Side-chain changes in a minibinder against a lipoyl-binding domain-containing protein

The starting design is a 69-residue minibinder with four strands and a helix, set against a lipoyl-binding domain-containing protein from unclassified Bacteroidota. All structures and effects described here come from computation, and none from experiment.

Target sequence: MKIDAIINKRKAEIELISKVQNHYKIKVDDKTFDFDIITIGNGSYSIIYNNNSWDLEAAKSSGFNTYTVYKFGQSFKVEIEDALSKYKKNKDLRLHDGGNNIIAPMPGKIVKVLVTEGQKVKIGDTILIISAMKMESEFKSAVDGTIKKIHAKNDDIVNGEQLLVEIEAIELVETIEK

Starting binder: SDDEPIIEVYEEEDDNGIPYYIVIITTPDGNIIVDSIKNGVLFEVRMDSNDPRDRREAFEYAREAMRRQ

Here is the predicted structure of the unmutated complex.
Amino acid sequence: MKIDAIINKRKAEIELISKVQNHYKIKVDDKTFDFDIITIGNGSYSIIYNNNSWDLEAAKSSGFNTYTVYKFGQSFKVEIEDALSKYKKNKDLRLHDGGNNIIAPMPGKIVKVLVTEGQKVKIGDTILIISAMKMESEFKSAVDGTIKKIHAKNDDIVNGEQLLVEIEAIELVETIEK
Amino acid sequence: SDDEPIIEVYEEEDDNGIPYYIVIITTPDGNIIVDSIKNGVLFEVRMDSNDPRDRREAFEYAREAMRRQ
């Protein structure tokens, strides 16, 4: 599992190599470290490395995937960028000016069209289901908008690059992070 | 842990250098979800299979879908 941690302006790539009981082998950028880490509970940790010990407390901060780590007399703000946070940010993406069009990726069959022309849609709404390569897949809207035109019908056999649905975005609004 | 999904994020660029992501989620019970987003469209493949060959096919399917968007 790989994550990026940002402390002030410093970014570090962190990878858990192995965990056996309390022994953690962790790669930080190009260096590998062996830690003994004991979770005391409620975000408190005791860490041993090179015969030194640190008592740390980690608390979730007011940012998405943001933590404050306390070491006696000091605090550090840590932002975690992991696969899930990257995915969530992109799933809520509002930056596309061009094409809100659904285009067939390859030859396949339209299983079902779940919308009608003029229908209002929100981010995450399923527009149609397509079957290809022995898989059923869903096209969903990643914008708030209105279905402008539907070129596909249930059970249609479609070709790659075929235009299926046109969506007119109502407004792309920058979302305040929560 | 056996109770956590495995998440793999693949960053790609379209012909204009604009990045997009393909995310593979393997659930603890072995089901596979492939999500990809580009140009206001979310493409999602769900499979009731943990076969590595099916995972690879779903990933390539998502790449092809995003190339068309």

The binder's fourth strand pairs with a target strand, Leu42 and Glu44 making backbone hydrogen bonds to target Lys140 and Glu138. On one side, the earlier strands lie against the target helix bearing Tyr87 and Lys91. On the other, the binder's helix covers target Pro105, Met106 and Met135. Each variant is compared with the parent sequence, meaning the best design up to that point.

Bottom line on Lys38Arg + Phe43Leu + Arg46Gln: poorer predicted binding. In the parent, Phe43 rests against target Ser137 and Phe139, while Arg46 only grazes target Glu136 and Lys38 has no consistent partner. The variant cannot be placed reliably on the target, so the loss cannot be traced to a particular change.

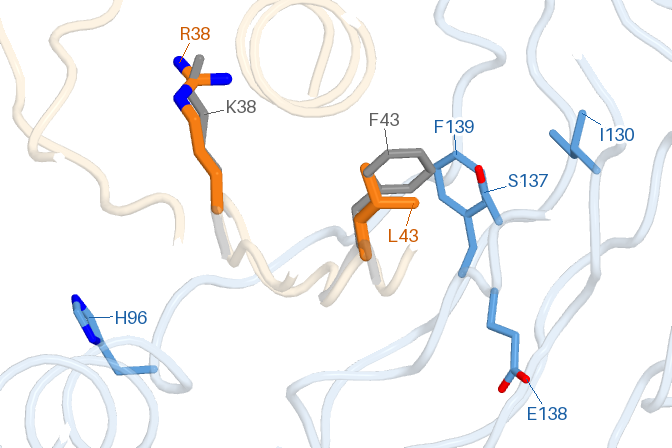
Phe43Leu and Lys38Arg near target His96, Ser137 and Phe139, with old side chains gray, new ones orange and target residues blue. In every panel, a dashed line is a polar contact in that particular model; the discussion ignores those that don't recur across predictions.

The Glu57Gly + Tyr61Phe + Glu64Asp form of the binder is predicted to grip the target far less tightly. The parent's Tyr61 lies across target Pro105, Met106, Ala132, Met135 and Ser137, with Glu64 helping to cover Pro105 and Met106. No dependable pose emerges. Losing the hydroxyl or shortening the acid could disturb this patch, and glycine may destabilize the helix.

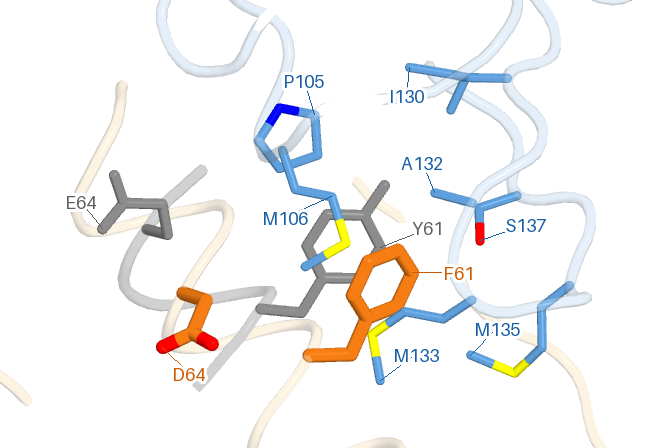
Tyr61Phe and Glu64Asp near target Pro105, Met106, Met135 and Ser137.

The predicted effect of Gln69His is that binding gets weaker. The binder's terminal glutamine hydrogen-bonds to the backbone of target Ile103. The variant's placement is uncertain, but a rigid imidazole plausibly cannot reproduce the reach and geometry of that flexible amide.

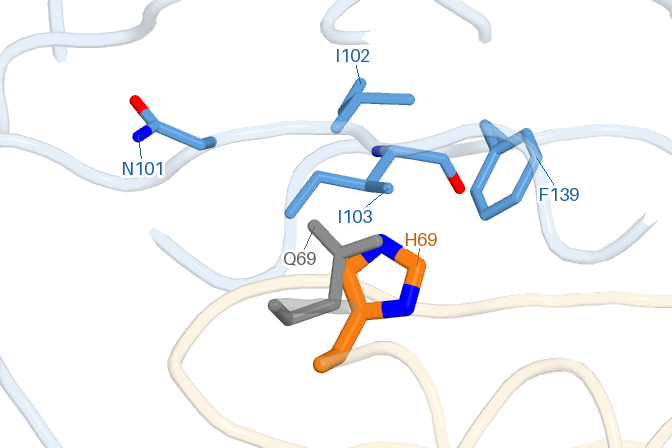
Gln69His near target Asn101, Ile102 and Ile103.

Bottom line on Val23Ile + Phe43Ala + Glu57Leu: much poorer predicted binding. Alanine removes the ring that meets target Phe139, and isoleucine adds bulk where Val23 meets target Tyr87. I suspect the lost packing at position 43, though the changes come together and yield no trustworthy complex.

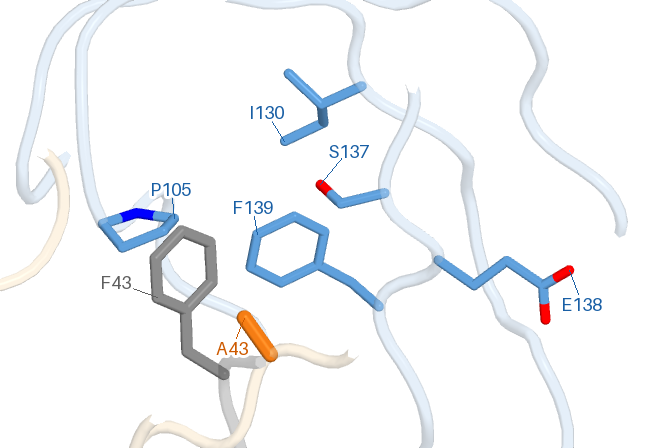
Phe43Ala near target Ile130, Ser137 and Phe139.

The Leu42Phe + Glu57Asp + Tyr61Phe form is expected to hold the target less tightly. It puts a ring in place of the leucine lying along target Lys140, shortens the acid beside target Met135 and again removes the Tyr61 hydroxyl. With no reliable pose, the cause stays open. The starting design remains the parent sequence.

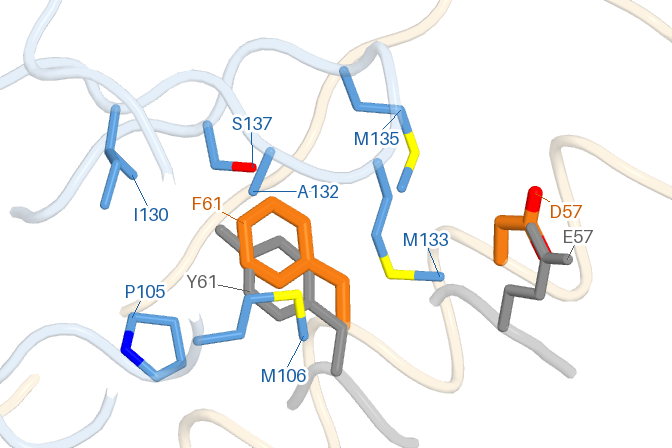
Tyr61Phe and Glu57Asp near target Pro105, Met133 and Met135.

The expected effect of Leu42Glu + Phe43Leu + Glu57Leu is that binding gets stronger. Glu42 keeps the backbone bond and packing with target Lys140 and adds a salt bridge to target Lys91, which binder Asp35 now also engages. Leu43 gives up target Ser137 but retains Phe139. Leu57 settles against target Met133, a natural partner for a nonpolar side chain. The strand pairing also lengthens, with binder Arg46 bonding to the backbone of target Glu136.

Both changes to leucine appear in earlier losing combinations, so a group's result is a poor verdict on its members. All three changes carry forward.

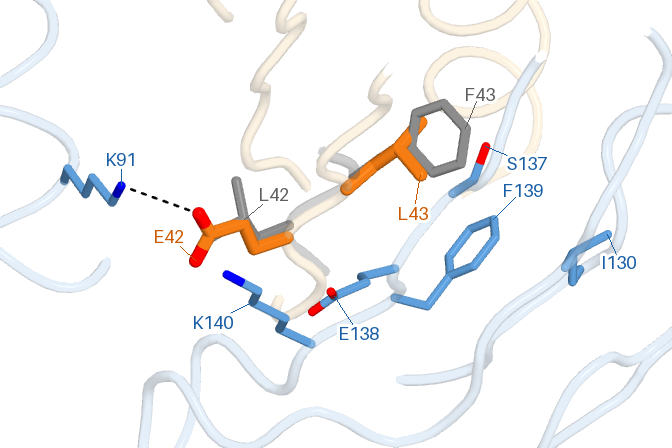
Leu42Glu and Phe43Leu near target Lys91, Phe139 and Lys140.

Bottom line on Glu44His + Val45Leu + Arg68Lys: poorer computed binding. His44 removes a repulsion with target Glu138 but sacrifices the salt bridge to target Lys140. Lys68 still pairs with target Glu161 while losing Ile103 and Pro105. Leu45 gains target Ser137, yet the neighboring backbone bond from binder Arg46 disappears. The losses apparently outweigh the gains.

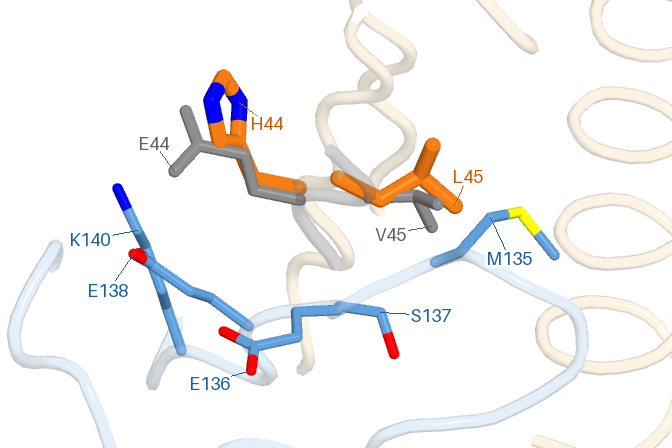
Glu44His and Val45Leu near target Met135, Glu138 and Lys140.

The Asp35Glu + Asp51Ser + Arg68Gln form is predicted to grip the target more tightly. The local contacts do not explain it: Glu35 keeps only the hydrogen bond to target Tyr87, Ser51 has no steady partner, and Gln68 touches target Ile103 and Glu161 without the former salt bridge. Elsewhere, binder Ile37 reaches target Ala142 and the Gly40 backbone bonds to target Asn100, so a small reseating may be responsible. This variant becomes the parent sequence.

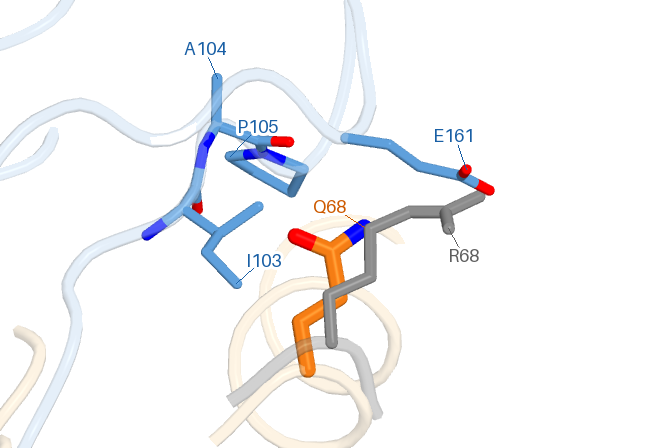
Arg68Gln near target Ile103, Pro105 and Glu161.

With Val23Asp + Glu44Ser + Leu57Phe, binding is predicted to get weaker. Asp23 trades packing against target Tyr87 for a salt bridge to Lys91, while binder Glu42 loses its own bridge to that lysine, as though the acids compete. Ser44 preserves the backbone pairing but lacks the charge for target Lys140. Phe57 spreads over target Met106, Met133 and Met135, yet that broader contact does not rescue the combination.

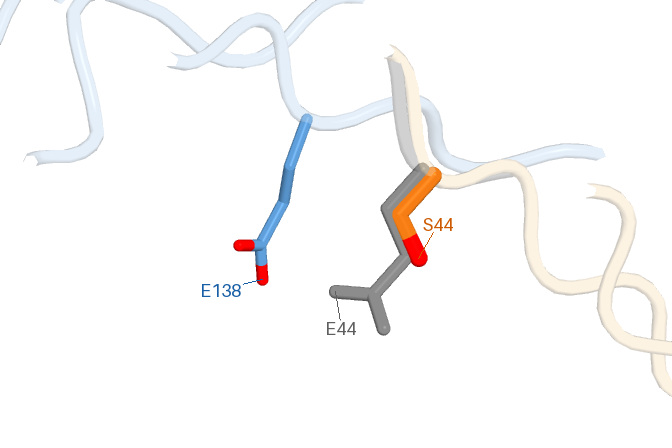
Glu44Ser beside target Glu138, with the old binder superimposed on the new pose.

Bottom line on Glu42Leu + Leu43Phe + Leu57Glu: much poorer predicted binding. Restoring these starting residues removes the acid facing target Lys91 and returns a charge to the vicinity of target Met133. No convincing pose is found. The result supports keeping the trio without showing which member matters most.

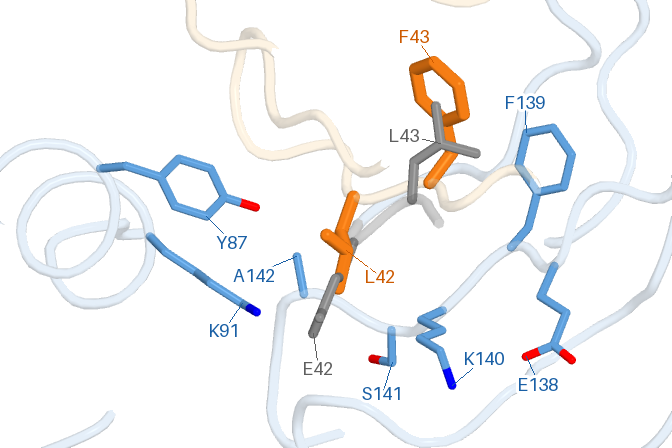
Glu42Leu and Leu43Phe near target Lys91, Phe139 and Lys140.

The Leu43Thr form is modelled to grip the target far less tightly. Threonine still touches target Phe139, as binder Tyr61 now does, while the bond from Gly40 to target Asn100 is lost. A short, polar side chain probably fills this hydrophobic space badly. That reading fits the earlier combination containing alanine, and the ability of both leucine and phenylalanine to sit here.

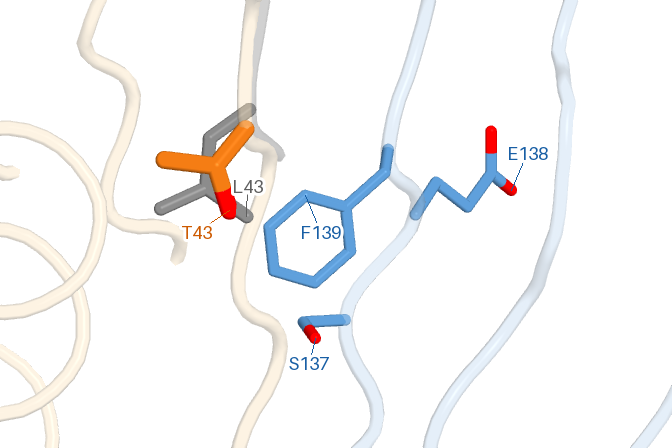
Leu43Thr near target Ser137, Glu138 and Phe139.

The computed effect of Ser36Ile is that binding gets much weaker. The serine merely brushes target Tyr87 and the variant has no reliable placement, so the contacts offer little explanation. A bulky, branched residue may disturb the binder's own packing or its approach to the target helix.

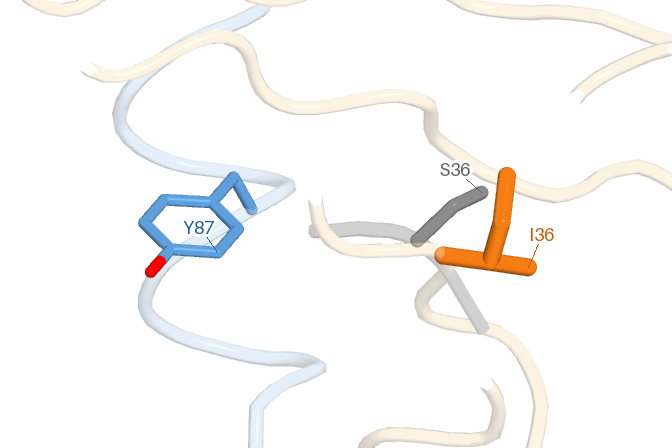
Ser36Ile beside target Tyr87.

Bottom line on Glu35Gly: poorer predicted binding. The hydrogen bond to target Tyr87 goes with the side chain, and binder Gly40 again loses target Asn100. The acid seems to be useful, although glycine could also loosen the third strand.

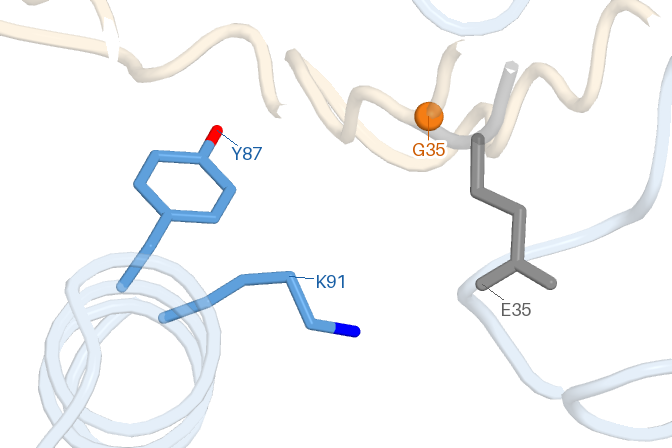
Glu35Gly near target Tyr87 and Lys91.

The Arg53Glu form is expected to hold the target more tightly. Neither side chain makes steady contact with it, so the effect is presumably indirect, perhaps through overall charge or helix stability. Away from the change, binder Asn39 now lies against target Gly98, and Gly40 swaps its bond to target Asn100 for a backbone pairing with Gly99. The change joins the parent sequence.

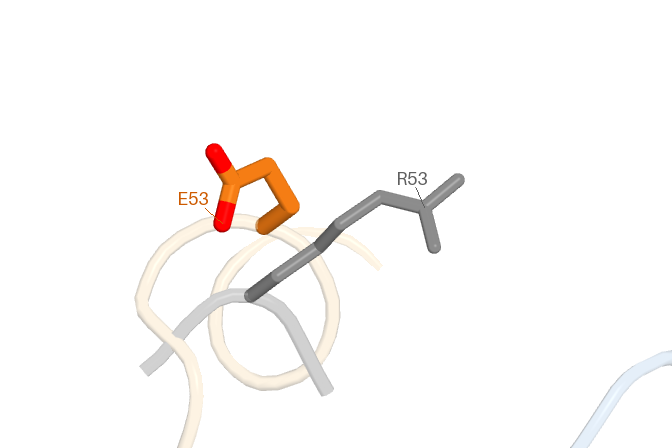
Arg53Glu, with no target residue near enough to be drawn.

The predicted effect of Glu42Arg is that binding gets weaker. The backbone bond to target Lys140 survives, but a positive side chain now sits close to both Lys91 and Lys140. Binder Glu35 takes over the salt bridge to Lys91, while Ile37 loses its contact with that lysine. This isolated change suggests that charge matters at position 42, and the glutamate stays.

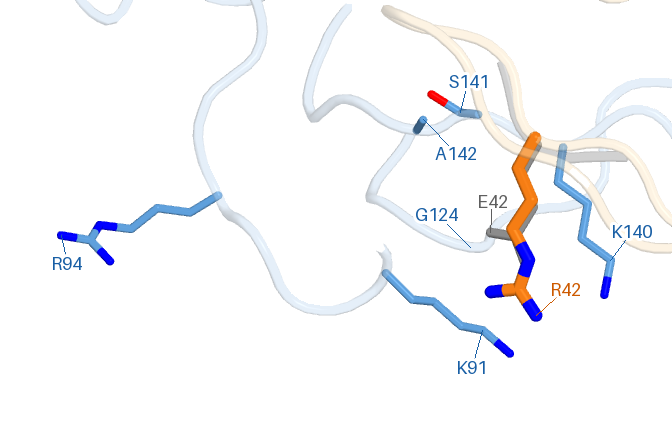
Glu42Arg near target Lys91, Arg94 and Lys140.

The best design overall carries Asp35Glu + Leu42Glu + Phe43Leu + Asp51Ser + Arg53Glu + Glu57Leu + Arg68Gln. It has a confidently modelled interface and is predicted to bind far better than the start.

Final binder: SDDEPIIEVYEEEDDNGIPYYIVIITTPDGNIIVESIKNGVELEVRMDSNSPEDRRLAFEYAREAMRQQ

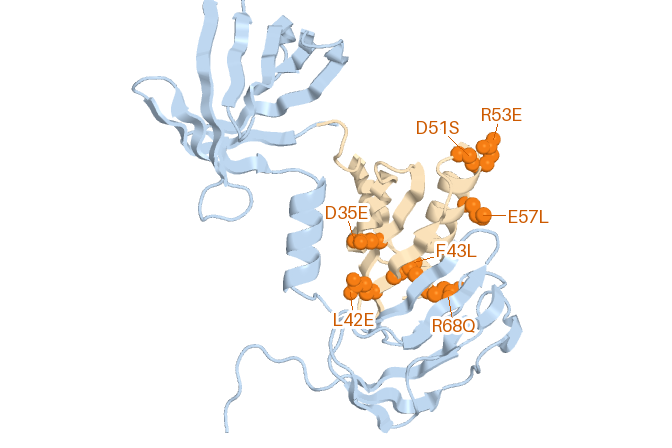
The whole final complex, with the target pale blue, the binder pale orange and side chains that differ from the start as orange spheres.

The predictions favor a binder whose fourth strand pairs through positions 42, 44 and 46 with the backbone of target Lys140, Glu138 and Glu136. Along it they prefer an acid at 42 for target Lys91, a substantial hydrophobe such as leucine at 43 for Phe139, and probably an acid at 44 for Lys140. Against target Tyr87, they favor a hydrogen-bonding glutamate at 35, with valine retained at 23. On the other flank, the preferred design covers the target's methionines and Pro105 with Leu57 and Tyr61, though neither position is tested alone, and uses Gln69 to reach the target backbone. Away from the interface, glutamate is preferred to arginine at 53.

The predictions argue against a positive charge at binder position 42, a small polar residue at 43, isoleucine at 36, glycine at 35 and histidine at 69. They also suggest that a new contact is worth little when it comes at the cost of the strand pairing or the salt bridges along it.